Interviewer: The target is a DHHA1 domain protein from Euryarchaeota, with this sequence: MLAHHRSVIRGLLQYILETGVTELSHLQYIHTGDRFPDTIVGIGAGMALSKLNWKKPIMVLAAMVDEPDVTKVSMRTNEWALARGVDLQGALVEASAAVGGAGGGHRIAAGAFIPHDTEEEFIDGINRILTRQFASADTDNS

The starting design is a minibinder: QLPFDDPDYRFGDDDLLVRLARGVAAATGEPEPDVDALFDSPAFRRWLAERADDNPAAAEVLEFFRALWRDVFGED

Computed backbone of the complex, before any changes:
Amino acid sequence: MLAHHRSVIRGLLQYILETGVTELSHLQYIHTGDRFPDTIVGIGAGMALSKLNWKKPIMVLAAMVDEPDVTKVSMRTNEWALARGVDLQGALVEASAAVGGAGGGHRIAAGAFIPHDTEEEFIDGINRILTRQFASADTDNS
Amino acid sequence: QLPFDDPDYRFGDDDLLVRLARGVAAATGEPEPDVDALFDSPAFRRWLAERADDNPAAAEVLEFFRALWRDVFGED
């Protein structure tokens, strides 16, 4: 099991480092296309996060094999962000519904399926929701 | 059919980390771990390290991630 995954996860990590993420105010993201299996993009993104701007949740957008009109989204964050009100499950459910997709998962690790032609709108939607989540936590924690 | 009964579950729970954590726990008959606490990569490595002496599966997974981390990032 692990030997099969070593080269794929290494490839993903190297791809993230060489390509670089695009940063927004509360989110960083990268498109990986169909280069990597969707079951490993999340763990690879989570590993890479501490070497990126670790205060911003990371989003990976991947092409679905056999569903070219669908983008799979994977997001990861960390305990620091959770303590400050980040809820990736809530963000992905809300933003995906707004573009005709579906989302879910956990507060720290979540995903979505969205129409391929809605990626920009979806990314901006997530960034707005994360901005709101961080702002609400500052009020509650004061 | 689907890997999970709950559609929300599959958006985070089909991840390799979840499968590895469950497999490590199952190897010694431990209860299923709280995977939410483990999605933070340093937390996962700590959880594995706590088990590595008595659980060969934990030791194997831990070395896999440490070697991969060193190879890509130059750190342990």

Designer: All structures and outcomes here come from computer prediction, and none has been measured.

Interviewer: Can you tell me whether D40E, F64L and A67R together improve or worsen binding?

Designer: They are predicted to worsen it greatly. In the parent sequence, binder Phe64, on helix 4, lies against target Leu2, His5, Arg6 and Ile9. Binder Asp40 sits by target Glu79 and Ile108, while Ala67 only grazes target Arg6. The variant has no reliable pose. Leucine may underfill the ring's space, and the new arginine may repel Arg6, but the effects cannot be separated.

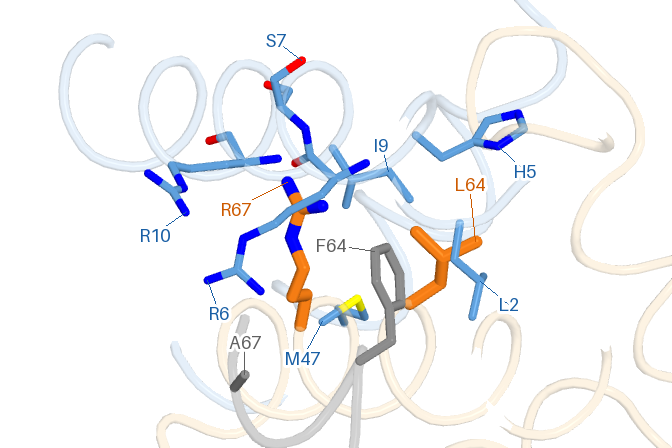
F64L and A67R overlaid on the parent's pose near target Leu2, His5, Arg6 and Ile9, with old side chains gray, new ones orange and target residues blue. Throughout, dashed lines are the polar contacts of just the one model drawn; a bond that most other predictions lack is treated as absent in the text.

Interviewer: Would L17F with F39R strengthen the binder's grip?

Designer: No, the predicted grip weakens. Binder Leu17, on helix 1, rests on target Ile43, which phenylalanine hardly reaches. On helix 2, binder Phe39 contacts target Arg76, His106, Ile108 and Ala109. Arginine keeps Ile108 and hydrogen-bonds to His106 but loses the others. Both positions give up packing, so either could be responsible.

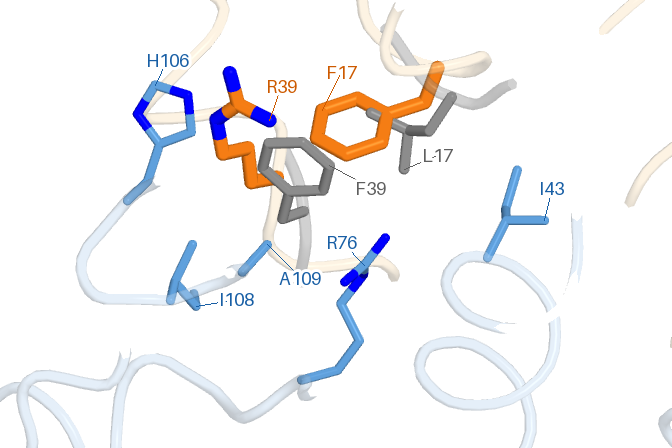
F39R and L17F with target Ile43, Arg76, His106, Ile108 and Ala109.

Interviewer: Assess whether the D40E, F65M, W69V variant is likely to gain or lose affinity.

Designer: Likely to lose a great deal, and the model cannot place it confidently. Binder Phe65 and Trp69, on helix 4, both cover target Met47, with Phe65 also touching Ile43. Removing both rings plausibly strips that hydrophobic patch of its cover. D40E also keeps a negative charge near target Glu79, though its share is unknown.

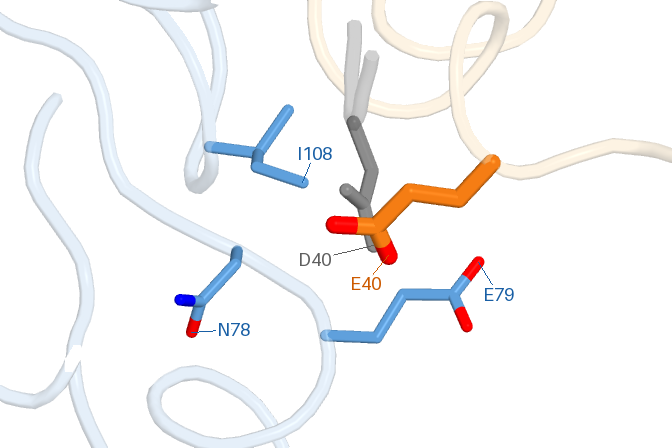
D40E overlaid on the parent's pose beside target Asn78, Glu79 and Ile108.

Interviewer: Is D13S, D15Y and F73I a gain or a loss, in your view?

Designer: Seemingly a loss, with no dependable predicted pose. Binder Asp13, in a loop, has no steady partner here, but Asp15 forms a salt bridge with target Arg76, which tyrosine cannot replace. Binder Phe73, near the end of helix 4, meets target Leu17 and Lys51, and isoleucine may be too short to do so.

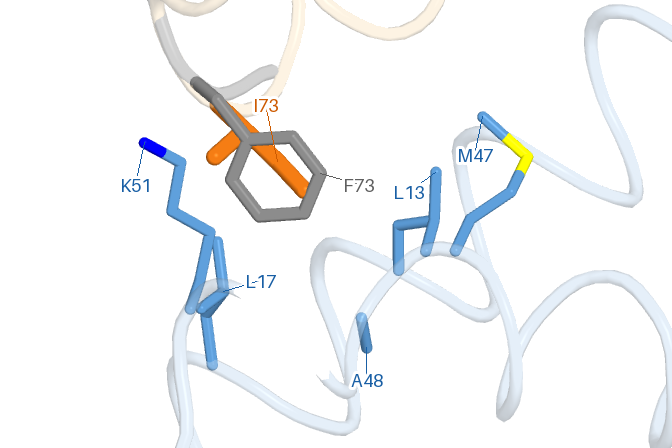
F73I overlaid on the parent's pose near target Leu13, Leu17 and Lys51.

Interviewer: Consider D14F, D71L and F73Y. Do they raise, lower or preserve binding?

Designer: They lower predicted binding sharply, leaving no trustworthy pose. Binder Asp14 pairs with target Lys72, and Asp71 with target Arg10, and hydrophobic replacements cannot make those salt bridges. F73Y also adds a hydroxyl to the ring beside target Leu17. The lost charges are a reasonable suspect, though not isolated.

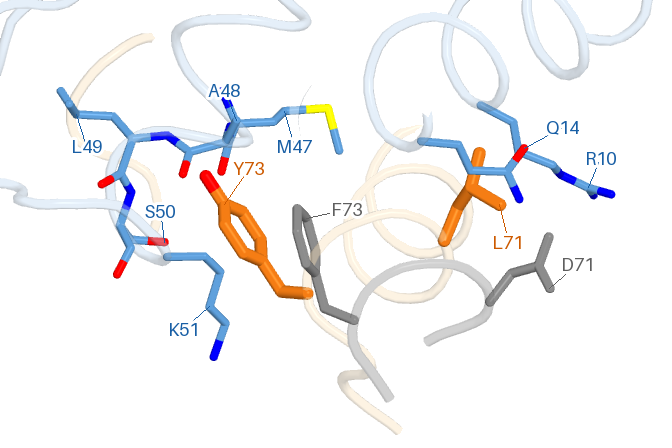
F73Y and D71L overlaid on the parent's pose near target Arg10, Gln14, Met47 and Lys51.

Interviewer: Do L2V and W69Y strengthen binding?

Designer: Yes, predicted binding strengthens greatly, and this becomes the parent sequence. Binder Leu2, in the opening loop, has no stable contact, whereas valine meets target Glu67, Val70 and Phe113. Where binder Trp69 simply rests on target Met47, tyrosine keeps that contact, hydrogen-bonds to Met47's backbone and reaches Lys51. Binder Asp15 and Asp40 also gain contacts. Either substitution, or both, could supply the improvement.

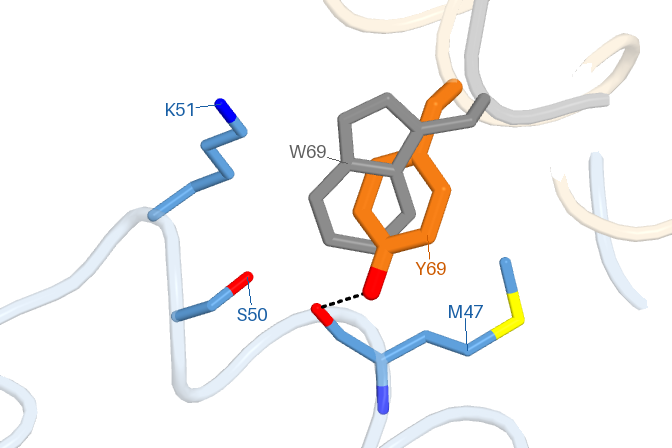
W69Y with target Met47, Ser50 and Lys51.

Interviewer: Does E60Y improve or worsen binding?

Designer: It worsens predicted binding severely. Glutamate and tyrosine at this helix 4 position both touch target Leu2, so the local contact explains little. Elsewhere, binder Asp14 loses its salt bridge to target Lys72, and Asp15 loses its hold on Gly42 and Ile43. The bulkier ring may disturb how the binder sits.

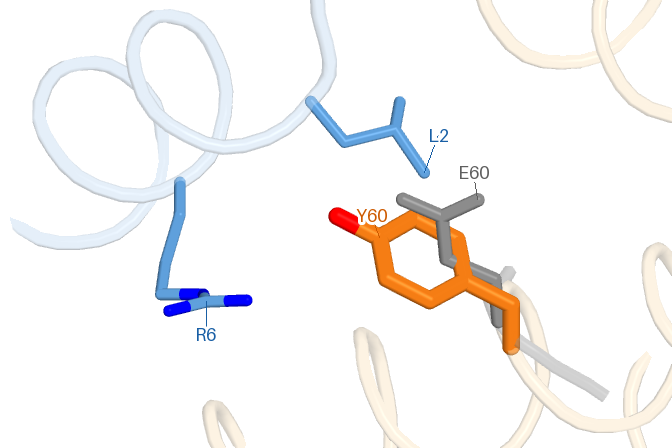
E60Y with target Leu2 and Arg6.

Interviewer: Would Q1H strengthen the grip?

Designer: No, predicted binding stays roughly where it is. The binder's first residue only brushes target Glu67, as glutamine or histidine. Binder Asp15 loses contact with target Ile43 at no evident cost. The parent sequence keeps Gln1.

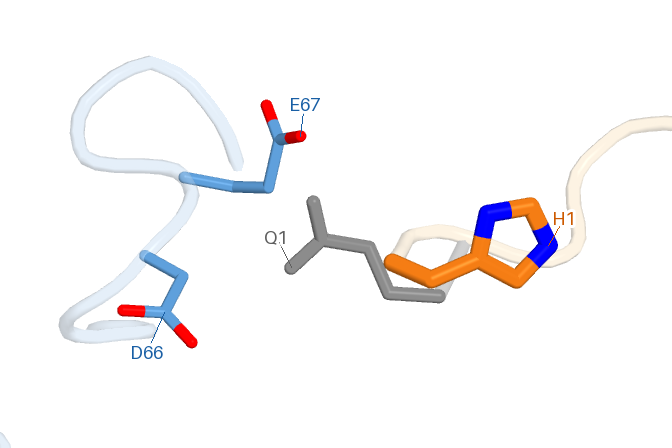
Q1H with target Asp66 and Glu67.

Interviewer: Is the P42E variant likely to gain or lose affinity?

Designer: Likely to gain, so it becomes the parent sequence. Binder Pro42, on helix 3, has no lasting contact, while glutamate lies against target Ser50. The pose also shifts. Binder Phe11 leaves target Ala102 and Gly103 for Ala109 and Ala110, Val35 gains His106, and Tyr9 loses Phe113. The benefit may come from this reseating as much as from the new contact.

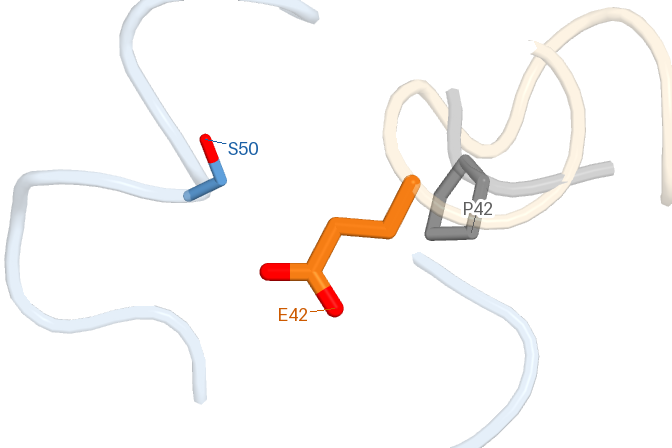
P42E with target Ser50.

Interviewer: Would you call F11M a gain or a loss?

Designer: Seemingly neither; the prediction is a wash. Binder Phe11, in a loop, contacts target Arg76, His106, Ala109 and Ala110. Flexible methionine settles against the strand residues Lys72 and Ser74 instead, suggesting that a ring is dispensable here. The parent sequence is unchanged.

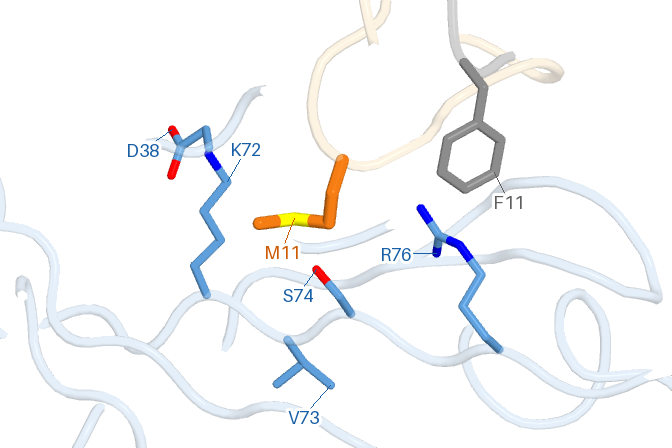
F11M, with the old binder overlaid on the new pose, near target Lys72, Ser74 and Arg76.

Interviewer: Consider S41P. Does it raise, lower or preserve binding?

Designer: It lowers predicted binding. Binder Ser41, on helix 3, skims target Gly46 and Met47. Proline presses on Gly46, and the pose moves. Binder Phe4 and Tyr9 gain contacts, but those that came with P42E, Phe11 on target Ala109 and Ala110 and Val35 on His106, disappear. Proline's rigid backbone may undo that favorable seating.

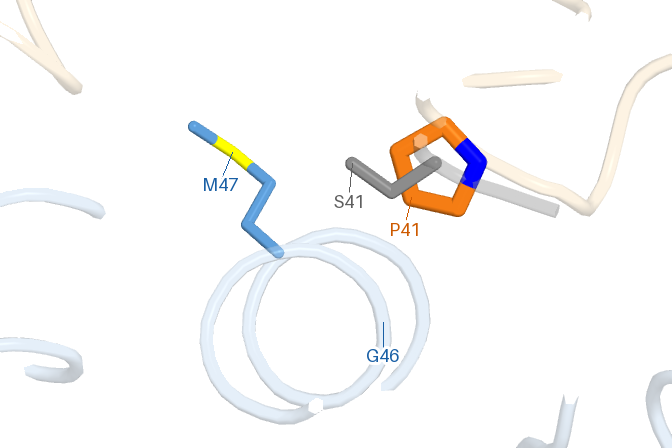
S41P with target Gly46 and Met47.

Interviewer: Does F64Y strengthen binding?

Designer: No, predicted binding gets weaker. Tyrosine keeps target Leu2 and Arg6 and hydrogen-bonds to Arg6's backbone, but loses the His5 and Ile9 contacts of binder Phe64. Satisfying the hydroxyl may pull the ring from its snug position, at a cost the hydrogen bond does not repay.

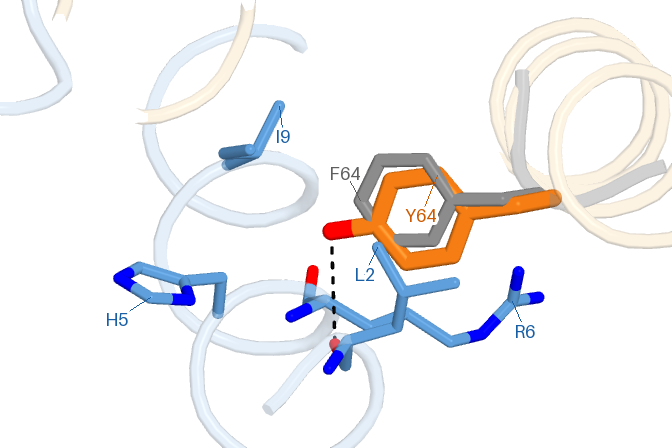
F64Y with target Leu2, His5, Arg6 and Ile9.

Interviewer: Do F11Y and F65Y improve or worsen binding?

Designer: Neither; the pair looks neutral in the model and is not kept. Binder Tyr11 trades the patch around target His106 for Gly103, Gly104, Gly111 and Phe113. Binder Tyr65 retains target Met47 but loses Ile43. Both may be tolerated, or their effects may cancel.

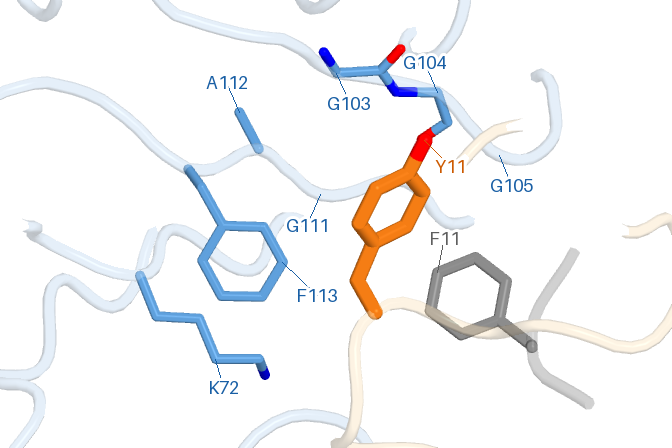
F11Y, with the old binder overlaid on the new pose, near target Gly103, Gly104, Gly111 and Phe113.

Interviewer: Would F11M, F73W and E75D together strengthen the grip?

Designer: Yes, predicted binding strengthens, and all three enter the parent sequence. Binder Phe73 now touches target Leu13 and Lys51, and the broader tryptophan adds Leu17 and Ala48. Binder Asp75 keeps glutamate's salt bridge to Lys51, while Met11 just brushes target Arg76. Binder Tyr9 regains target Phe113, and Tyr69 loses a hydrogen bond to Ser50. Since F11M alone is neutral, tryptophan's wider coverage is an attractive explanation, but no variant isolates it.

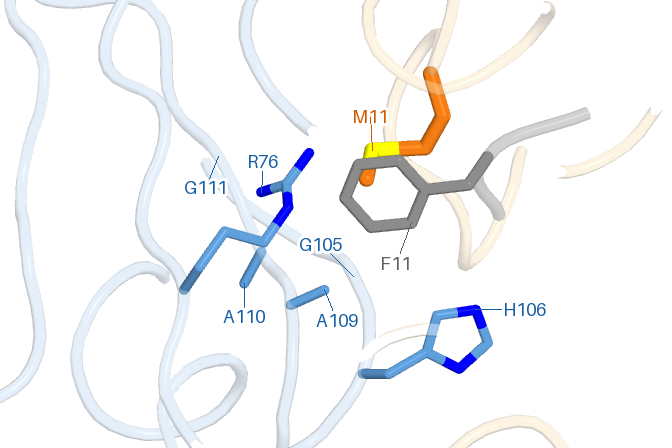
F11M with target Arg76, His106, Ala109 and Ala110.

Interviewer: Assess whether L16A, R19Q and A67L are likely to gain or lose affinity.

Designer: Likely to lose it. On helix 1, binder Leu16 spans target His5 and Ile43, but alanine reaches only His5. Binder Arg19 grazes His5, whereas glutamine meets target Met1, and Leu67 finds no steady partner. Binder Leu20 gains target Leu2, but helix 4 loses contacts with Arg6, Ile9 and Arg10. Shrinking Leu16 may loosen the fit, although the other substitutions could contribute.

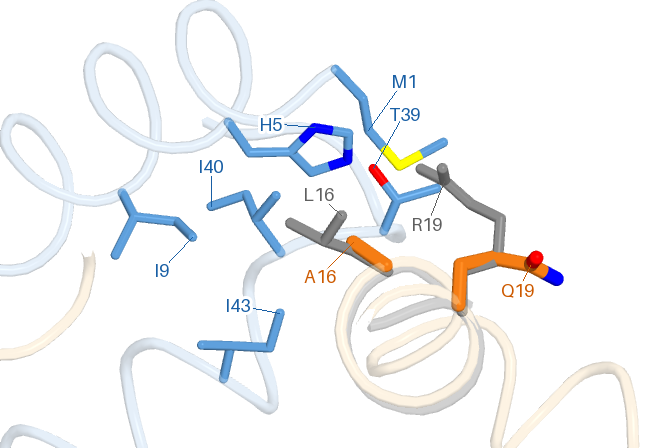
L16A and R19Q with target Met1, His5 and Ile43.

Interviewer: Do you see L17F, F65Y and D71W as a gain or a loss?

Designer: Seemingly a large loss in predicted binding. Binder Phe17 keeps leucine's contact with target Ile43, while Tyr65 again holds Met47 without Ile43. Binder Asp71 forms salt bridges with target Arg6 and Arg10, but tryptophan can only lie against them, and neighboring Val72 loses Arg10. With F65Y already part of a neutral pair, I suspect the missing charge, though L17F also appears in an earlier weaker variant.

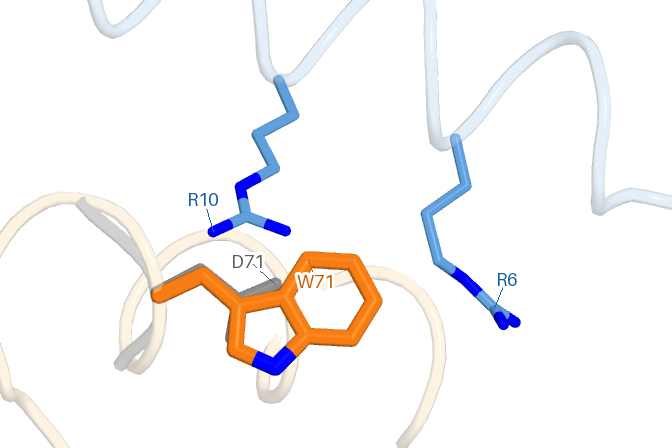
D71W with target Arg6 and Arg10.

Interviewer: Consider L68Q. Does it raise, lower or preserve binding?

Designer: It lowers predicted binding drastically, and no confident placement remains. Binder Leu68, in the middle of helix 4, fits among target Ile9, Met47, Arg6 and Arg10. Glutamine is similar in size but polar, and probably cannot satisfy its amide in this largely hydrophobic site.

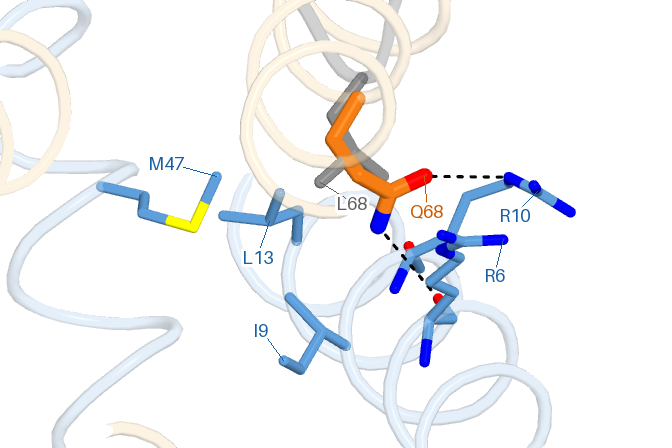
L68Q overlaid on the parent's pose among target Arg6, Ile9, Arg10, Leu13 and Met47.

Interviewer: Does D71P strengthen binding?

Designer: No, predicted binding gets much weaker. Proline gives up binder Asp71's salt bridges to target Arg6 and Arg10 and scarcely meets Arg10. Binder Phe4, Tyr9 and Phe65 also lose contacts. Proline may distort helix 4, but the lost negative charge is common to the leucine, tryptophan and proline variants, all of which fare poorly.

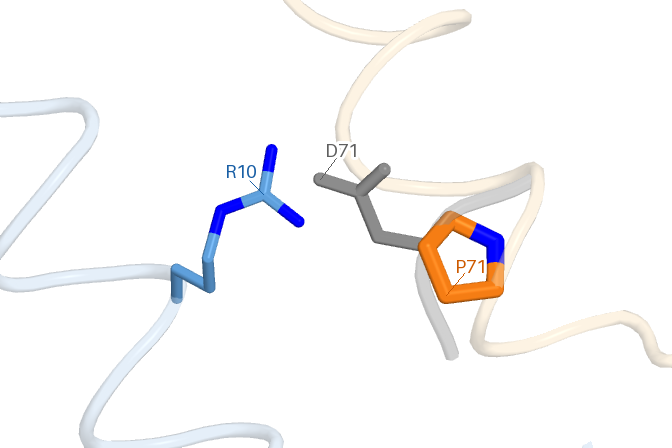
D71P, with the old binder overlaid on the new pose, beside target Arg10.

Interviewer: Which design is best overall?

Designer: The one carrying L2V, F11M, P42E, W69Y, F73W and E75D. It has a confidently modelled interface and is predicted to bind far better than the start: QVPFDDPDYRMGDDDLLVRLARGVAAATGEPEPDVDALFDSEAFRRWLAERADDNPAAAEVLEFFRALYRDVWGDD

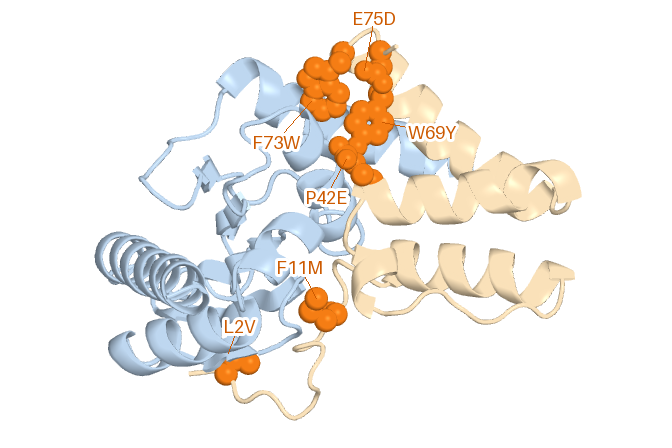
The final complex, with the target pale blue, the binder pale orange and side chains that differ from the start as orange spheres.

Interviewer: What does this target want from a binder?

Designer: The predictions favor a hydrophobic face on helix 4, covering target Leu2, Ile9, Leu13, Leu17, Ile43 and Met47. That means phenylalanine at binder position 64, leucine at 68 and a ring at 65. The best design adds Tyr69, which hydrogen-bonds to the target backbone, and a broad Trp73, though each arrives with other substitutions. Binder Leu16 and Leu17 help cover target Ile43, and Phe39 rests on Ile108 and Ala109.

Around that core, the predictions favor acidic side chains facing the target's positive charges: binder Asp71 for Arg6 and Arg10, Asp13 and Asp14 for Arg76, Asp36 for Arg107, and Asp75 for Lys51. Glutamate is preferred to proline at binder position 42, and Glu60 is worth keeping, while positions 1 and 11 look tolerant.

They argue against glutamine at binder position 68, tyrosine at 60 or 64, proline at 41 or 71, and any trade that gives up hydrophobic packing or Asp71's charge.